# Nanobody designs against a fungal cytochrome c oxidase subunit

Target, a fungal cytochrome c oxidase subunit: MSDIKIETAPFDARFPHTNQTKHCWQNYVDYNKCITKNGEDFPACQQFFKAYRSLCPAEWTTKWDDAKDNGVLPFNLKP

Starting nanobody, numbered sequentially along the chain: EVQLVESGGGVVQPGGSLRLSCVASRIISEFSMFAWYRQTPGNQRDWLATIVMADYTFYADSVKGRFTVSRDNAKNTVYLQMNSLRPEDTALYYCRDLWDNYWGQGTLVTVSS

A model of the two together, with the target as the first chain:
């Protein structure tokens, strides 16, 4: 088990690993729930913002933001 | 590009159940965000439910608790299970790929005695 983990196929941002996709989405959800509860500038929500900006392709978050703005992803529900 | 085909519509009595299917032509992560809508004559399409990836679901208040959206990964199919149907649920039902903004042709559901 030396250093063979380096030989995996190049990462394709269009088809991320399922775990990374769920992790990206979970932070996006946590951010949106946090700001819904606490306000958009609440400092404690920023950990989720920074996380999903790091984990998620911008194209995805743009699509999710559009869906949210059109009312088909309602994050304003109680936790 | 994505092609969507709905099926499962039909005539059912009030209180009955139907399961609609939406088969997508691709099995890739880009269309892991699907929604169901319905349309009555003379009205805009109303959003009913959204599924994101395999298991994150959202519902309009009008159908929450009666409708369930789900996915069968092996068949690349999204479902809408409709229970406790009412005459006002009579509509043309569409699935939509929210990622690429494609619509299916619709499947008609009629709830009448």
């Amino acid at each position: 088990m030396s250093d063979i983990k380096i030989e995996t196929a190049p990462f394709d941002a269009r088809f991320p690993h399922t775990n990374q996709t769920k992790h990206c989405w979970q932070n996006y959800v946590d951010y949106n729930k946090c700001i819904t509860k606490n306000g958009e500038d609440f400092p404690a929500c920023q950990q989720f913002f920074k996380a999903y900006r790091s984990l998620c392709p911008a194209e995805w978050t743009t699509k999710w933001d559009d869906a949210k703005d059109n009312g088909v992803l309602p994050f304003n529900l109680k936790p | 590009e994505v092609q969507l085909v709905e099926s499962g519509g039909g005539v059912v009595q009030p209180g009955g159940s139907l399961r609609l299917s939406c088969v997508a032509s691709r099995i890739i992560s880009e269309f892991s965000m699907f929604a169901w809508y319905r349309q009555t004559p003379g009205n805009q399409r109303d959003w009913l439910a959204t599924i994101v990836m395999a298991d994150y679901t959202f519902y309009a208040d009008s159908v929450k608790g009666r409708f369930t959206v789900s996915r069968d990964n092996a068949k690349n199919t999204v479902y809408l299970q409709m229970n406790s149907l009412r005459p006002e649920d009579t509509a043309l039902y569409y699935c939509r790929d929210l990622w690429d903004n494609y619509w299916g042709q619709g499947t008609l559901v009629t709830v009448s005695s």

Nothing here is measured: all structures and effects on binding are computed predictions.

## F58L + L98I

The F58L + L98I variant is predicted to bind far more weakly than the starting nanobody. In that parent sequence, the F58 ring in CDR2 lies against target W25, L73, P74 and F75, while L98 in CDR3 meets target V72. The variant cannot be placed reliably, so either mutation could be responsible.

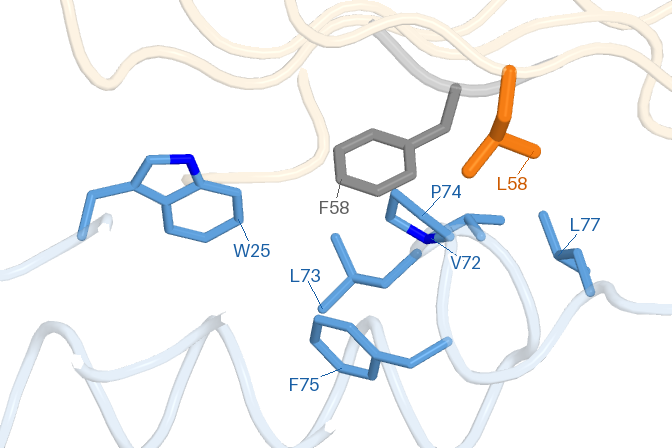
F58L near target W25, L73, P74 and F75, with the old side chain gray, the new one orange and target residues blue. The close-ups each come from a single predicted structure, whose polar contacts are dashed; the text follows the consensus of the predictions, so the two can differ.

## E30R + V52L

Binding is modelled for E30R + V52L, which hurts it severely. E30 in CDR1 has no lasting contact to lose, but V52 in CDR2 rests against target W25. A longer leucine or the reversed charge may be disruptive, though no trustworthy pose emerges to confirm either.

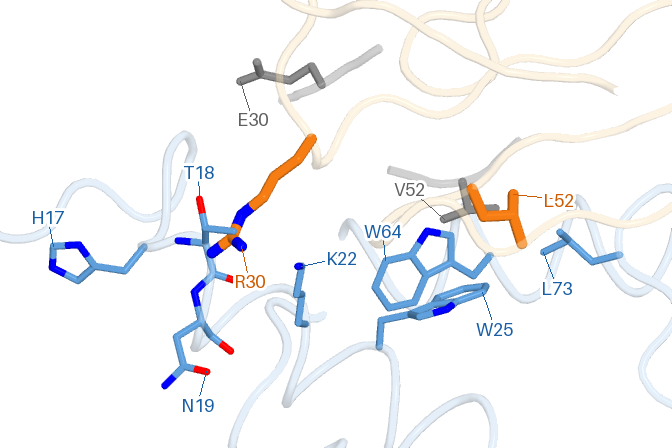
E30R + V52L laid onto the parent pose, near target H17, K22 and W25.

## S29D + F58Y

When S29D + F58Y enters the parent sequence, predicted binding declines. In CDR1, S29 grazes target R14, F15 and P16, whereas aspartate finds no regular partner. Y58 keeps target L73, P74 and F75 but loses W25, and binder W99 loses target W64. Even an added hydroxyl may unsettle the fit at 58.

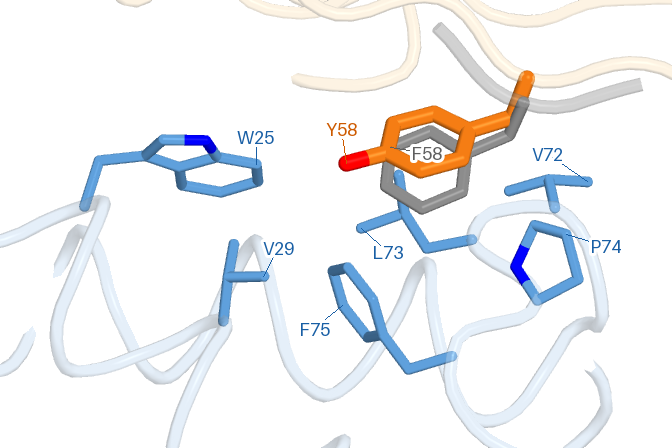
F58Y beside target W25, L73, P74 and F75.

## I28T + T50H

With I28T + T50H, predicted binding worsens sharply. I28 in CDR1 has no consistent partner, while T50 in CDR2 hydrogen-bonds to the backbone of target V72. A bulky histidine may not fit there, but the design yields no dependable pose to check.

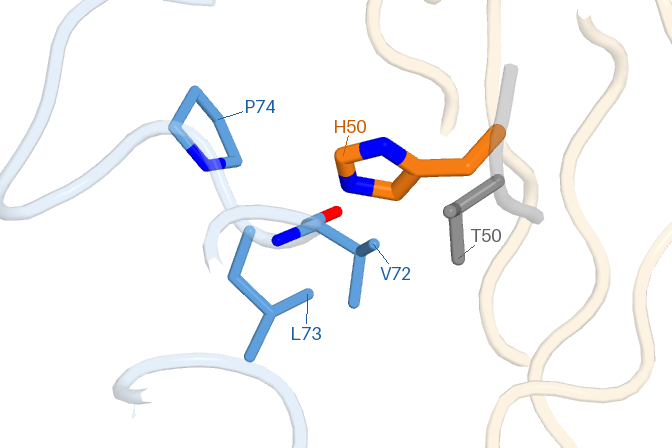
T50H near target V72, L73 and P74.

## I28Y + F31V

The I28Y + F31V variant is predicted to be a much stronger binder and becomes the parent sequence. Binder position 28 remains unengaged. F31, also in CDR1, has no stable contact, but the smaller valine nestles against target W60 and W64, which plausibly explains the gain. Binder W99 gives up target W64, and binder E30 now hydrogen-bonds to target T21.

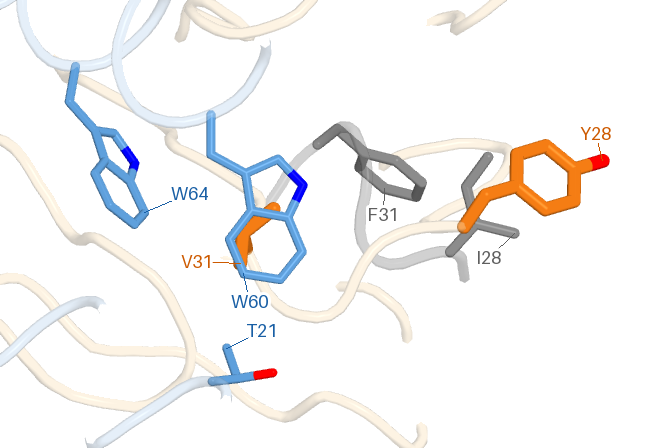
I28Y + F31V near target T21, W60 and W64, with the old binder laid onto the new pose.

## M53I + W99F

M53I + W99F greatly hurts modelled binding. In CDR2, M53 touches only target W25, and isoleucine adds T21 and W64. In CDR3, phenylalanine retains W99's contacts with target W60 and K63, including the backbone hydrogen bond. Binder F58 loses target W25, but the contacts otherwise do little to explain so large a drop.

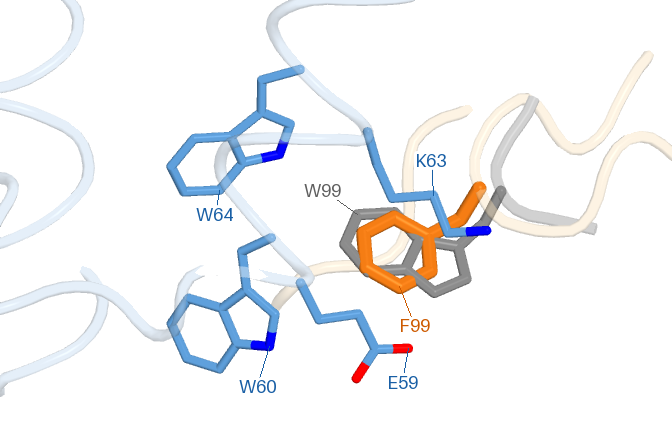
W99F beside target E59, W60, K63 and W64.

## E30D + T50N

On introducing E30D + T50N, predicted binding falls steeply. The shorter aspartate loses the hydrogen bond to target T21 and meets H17 instead. N50 preserves the bond to the target V72 backbone, so that bond alone is not enough. Target W64 trades binder V31 for W99, and binder F58 loses target W25.

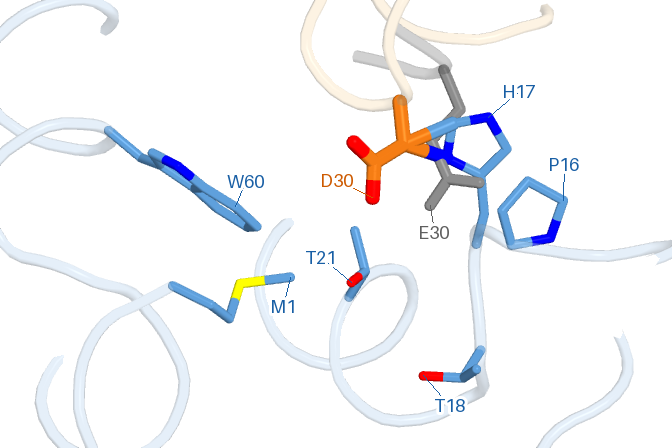
E30D near target P16, H17 and T21.

## M53F + F58L

For M53F + F58L, computed binding is far worse. F53 adds target T21 and K22 to its W25 contact, but L58 keeps only target L73 and P74. Leucine probably lacks the broad, flat face needed to reach target W25 and F75 together.

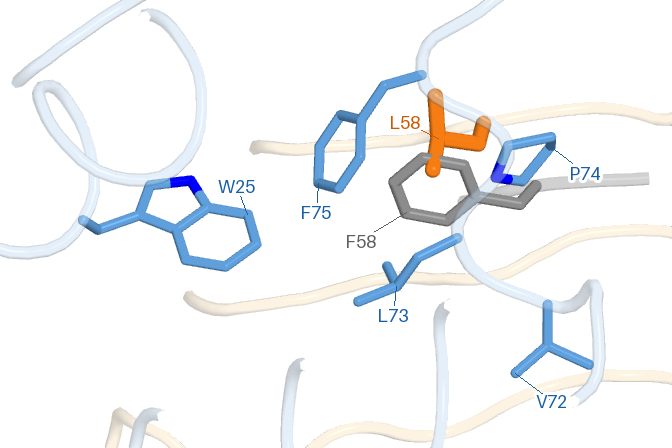
F58L among target W25, L73, P74 and F75.

## F58R + W99L

The F58R + W99L variant is expected to bind much more weakly than the parent sequence. R58 hydrogen-bonds to the target G71 backbone but abandons W25 and F75, and L99 loses the backbone bond to target K63. With both rings gone the pose shifts: binder V31 and M33 move onto target W25, M33 leaves target K63 and A67, and framework W47 leaves target P74.

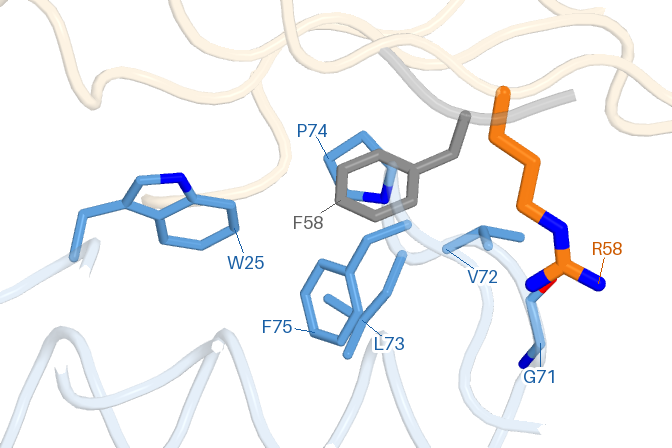
F58R near target W25, G71, L73, P74 and F75.

## Y56Q + W99A

Modelling Y56Q + W99A shows that it hurts binding. In CDR2, glutamine keeps Y56's contact with target W25 and adds a hydrogen bond to it. A99 loses target W60 and only brushes K63. Binder D100 forms a salt bridge with that lysine, apparently too little to replace the tryptophan's large surface.

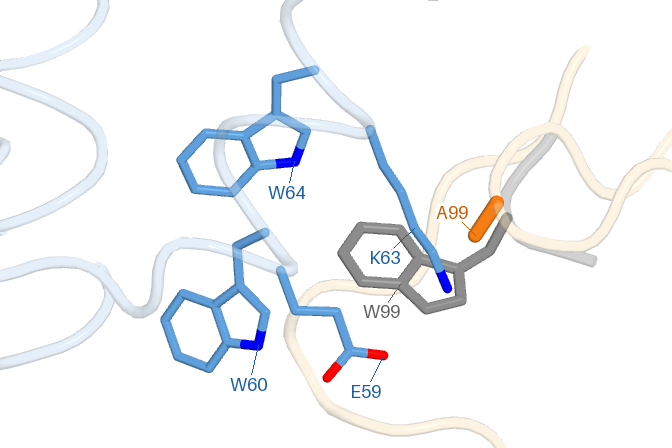
W99A beside target W60, K63 and W64.

## V31F + A54G

When V31F + A54G is introduced, predicted binding declines. The restored phenylalanine meets target F11 and T21 instead of W60 and W64, although binder W99 regains target W64. Neither residue at CDR2 position 54 engages the target. This supports valine as the better fit at 31, though glycine's flexibility could also carry a cost.

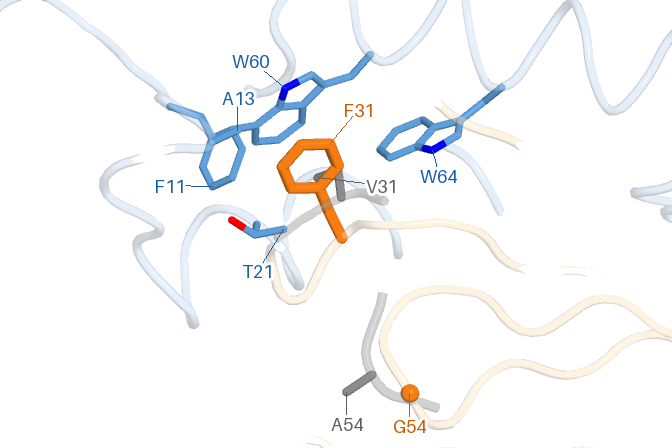
V31F + A54G near target F11, T21, W60 and W64.

## E30T + V52W

Under E30T + V52W, modelled binding worsens. T30 exchanges the hydrogen bond to target T21 for contact with P16. W52 spreads across target W25, Y28, V29, W64, L73 and F75, yet binder F58 loses target W25. The large ring may simply compete with its neighbour for the same surface.

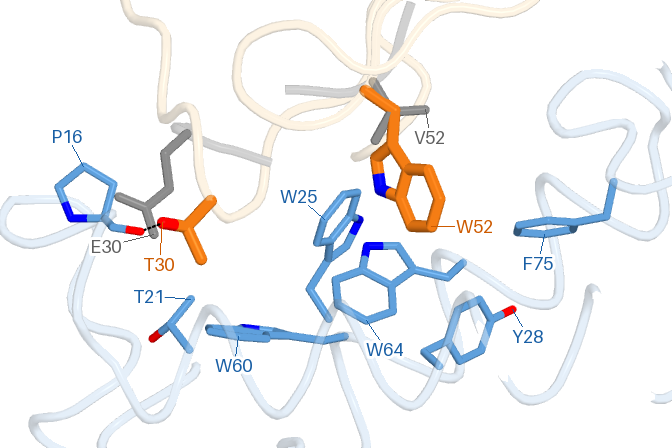
E30T + V52W among target P16, T21, W25, Y28, W64 and F75.

## Y56R + L98R

The Y56R + L98R variant is a weaker binder than the parent sequence in the prediction. R56 still lies along target W25, while R98 swaps nonpolar contact with target V72 for a salt bridge to D66. An exposed ion pair competes with water and may not repay the loss of the tyrosine ring.

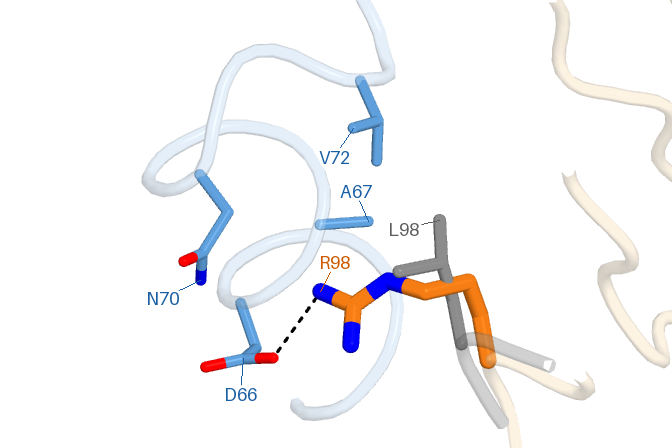
L98R near target D66, A67, N70 and V72.

## T50L + V52Y

Binding is computed for T50L + V52Y, which damages it badly. Leucine has no hydroxyl to bond with the target V72 backbone, and tyrosine adds bulk beside target W25. Crowding is plausible, but the placement is too uncertain to tell.

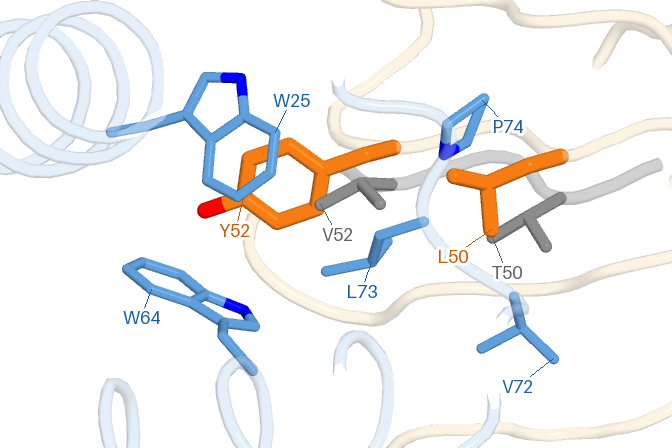
T50L + V52Y near target W25, W64, V72 and L73.

## M53I + A54E

With M53I + A54E in the parent sequence, predicted binding improves, and both mutations carry forward. I53 stays against target W25, and E54 forms a salt bridge with target K22 where alanine had no partner. Binder Y56 gains target V29 and a hydrogen bond to K33, and binder T50 gains target L73, although binder V31 loses target W64. CDR2 seems better seated overall, which suggests that W99F drove the earlier decline with M53I.

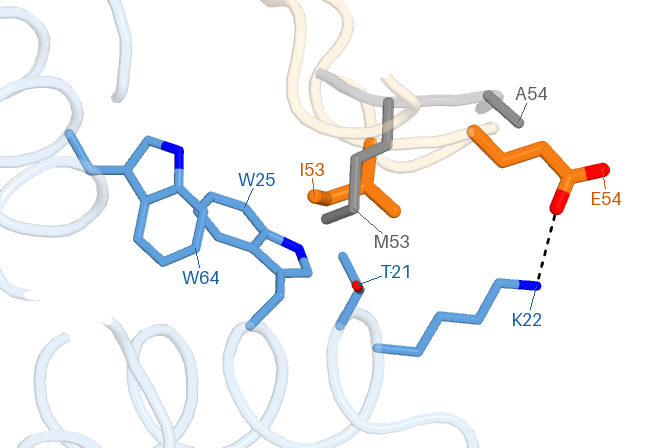
M53I + A54E beside target T21, K22, W25 and W64.

## Y56N + F58L

The consequence of Y56N + F58L is much worse predicted binding. N56 hydrogen-bonds to target W25 but no longer reaches V29 or K33, and L58 holds only target L73. Binder I53 picks up target W64, evidently a poor exchange for two aromatic rings.

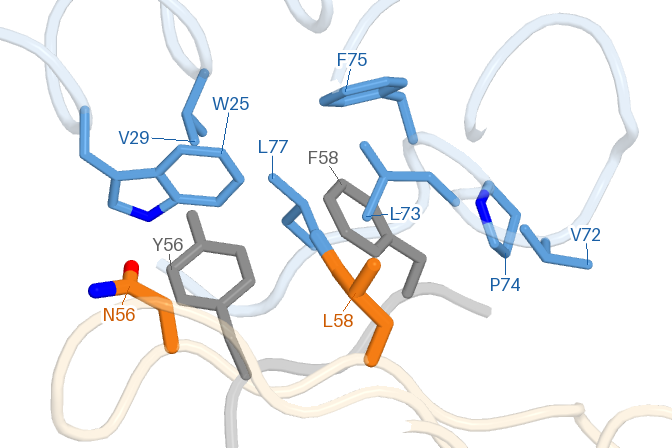
Y56N + F58L near target W25, V29, L73, P74 and F75.

## E54K + F58L

The E54K + F58L variant is predicted to be far weaker than the parent sequence. Lysine removes the salt bridge to target K22 and may repel it, while L58 touches only target F75. Binder M33 trades target K63 and A67 for L73, and binder W47 loses target V72. New contacts from binder V31 to target W64 and binder D100 to target K63 do not appear to compensate.

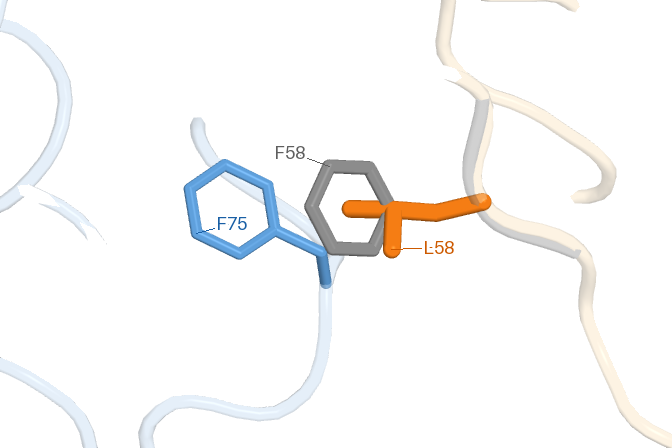
F58L beside target F75, with the old binder laid onto the new pose.

## Y28L + L98A

Y28L + L98A helps modelled binding and becomes the parent sequence. Binder position 28 again lacks a regular partner, and A98 only skims target V72. Binder T50 moves from target L73 to V72, binder M33 from target K63 to L73, and binder W47 from target V72 to L77. The smaller side chain at 98 may let these residues settle against the target loop, though neither mutation is tested alone.

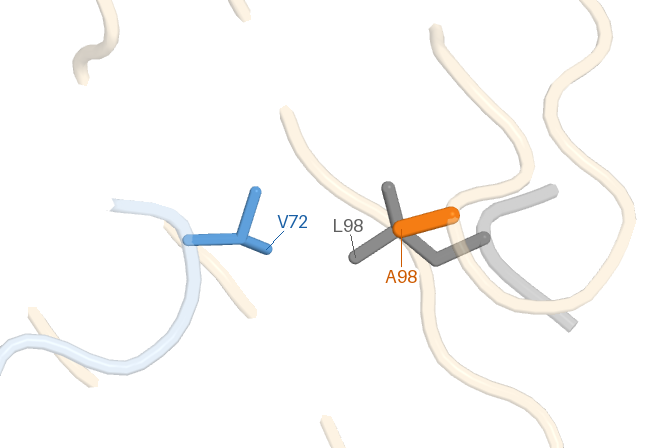
L98A beside target V72.

## Y59F + A98W

Once Y59F + A98W is introduced, predicted binding drops sharply, and the parent sequence stands. Y59 in CDR2 makes only glancing contact with target L77 and loses just its hydroxyl. Tryptophan in place of alanine beside target V72 seems the likelier cause, but there is no reliable pose to show a clash.

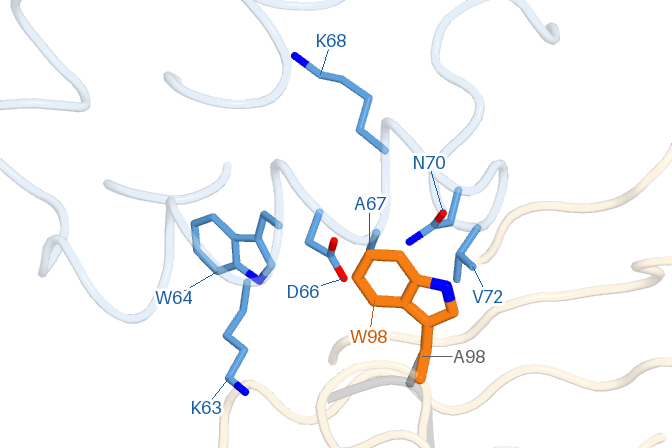
A98W laid onto the parent pose, near target D66, A67, N70 and V72.

## The best design and what the target wants

The best design carries I28L + F31V + M53I + A54E + L98A. It has a confidently modelled interface and is predicted to bind far better than the starting nanobody.

Final sequence: EVQLVESGGGVVQPGGSLRLSCVASRILSEVSMFAWYRQTPGNQRDWLATIVIEDYTFYADSVKGRFTVSRDNAKNTVYLQMNSLRPEDTALYYCRDAWDNYWGQGTLVTVSS

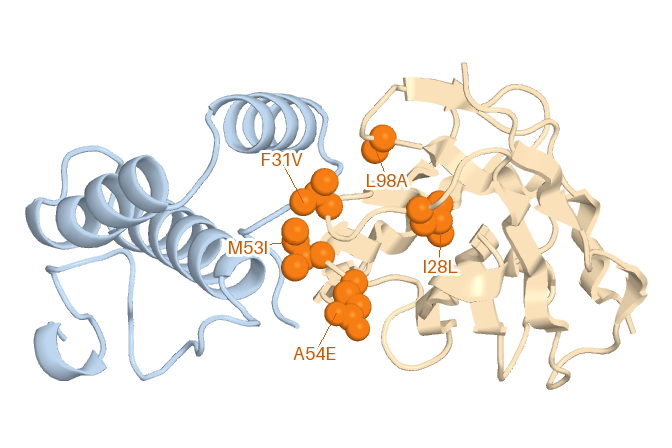
The final complex, with the target pale blue, the binder pale orange and side chains that differ from the start as orange spheres.

The predictions favor nonpolar cover of the target's helical W25, W60 and W64 and its loop from V72 to F75. Binder F58 links W25 to that loop, and every design replacing it fares worse, though always alongside another mutation. Around target W25, the binder does best with a compact V52, a branched I53 and an aromatic Y56 that also reaches target K33. Target W60 and W64 suit a small V31 and a large W99, with binder M33 covering target W64, A67 and L73. Framework W47 adds target P74 and L77.

The favored polar contacts are hydrogen bonds from binder T50 to the target V72 backbone, binder E30 to target T21, the binder W99 backbone to target K63, and framework K64 to the target K78 backbone. Glutamate is favored at binder position 54, although its salt bridge to target K22 is not among the final model's contacts.

The predictions favor alanine at binder position 98 and argue against larger side chains at 31, 50 and 52, lysine at 54, shortening E30, or replacing the rings at 56, 58 and 99. An added salt bridge or hydrogen bond does not rescue predicted binding in any design that gives up one of those rings.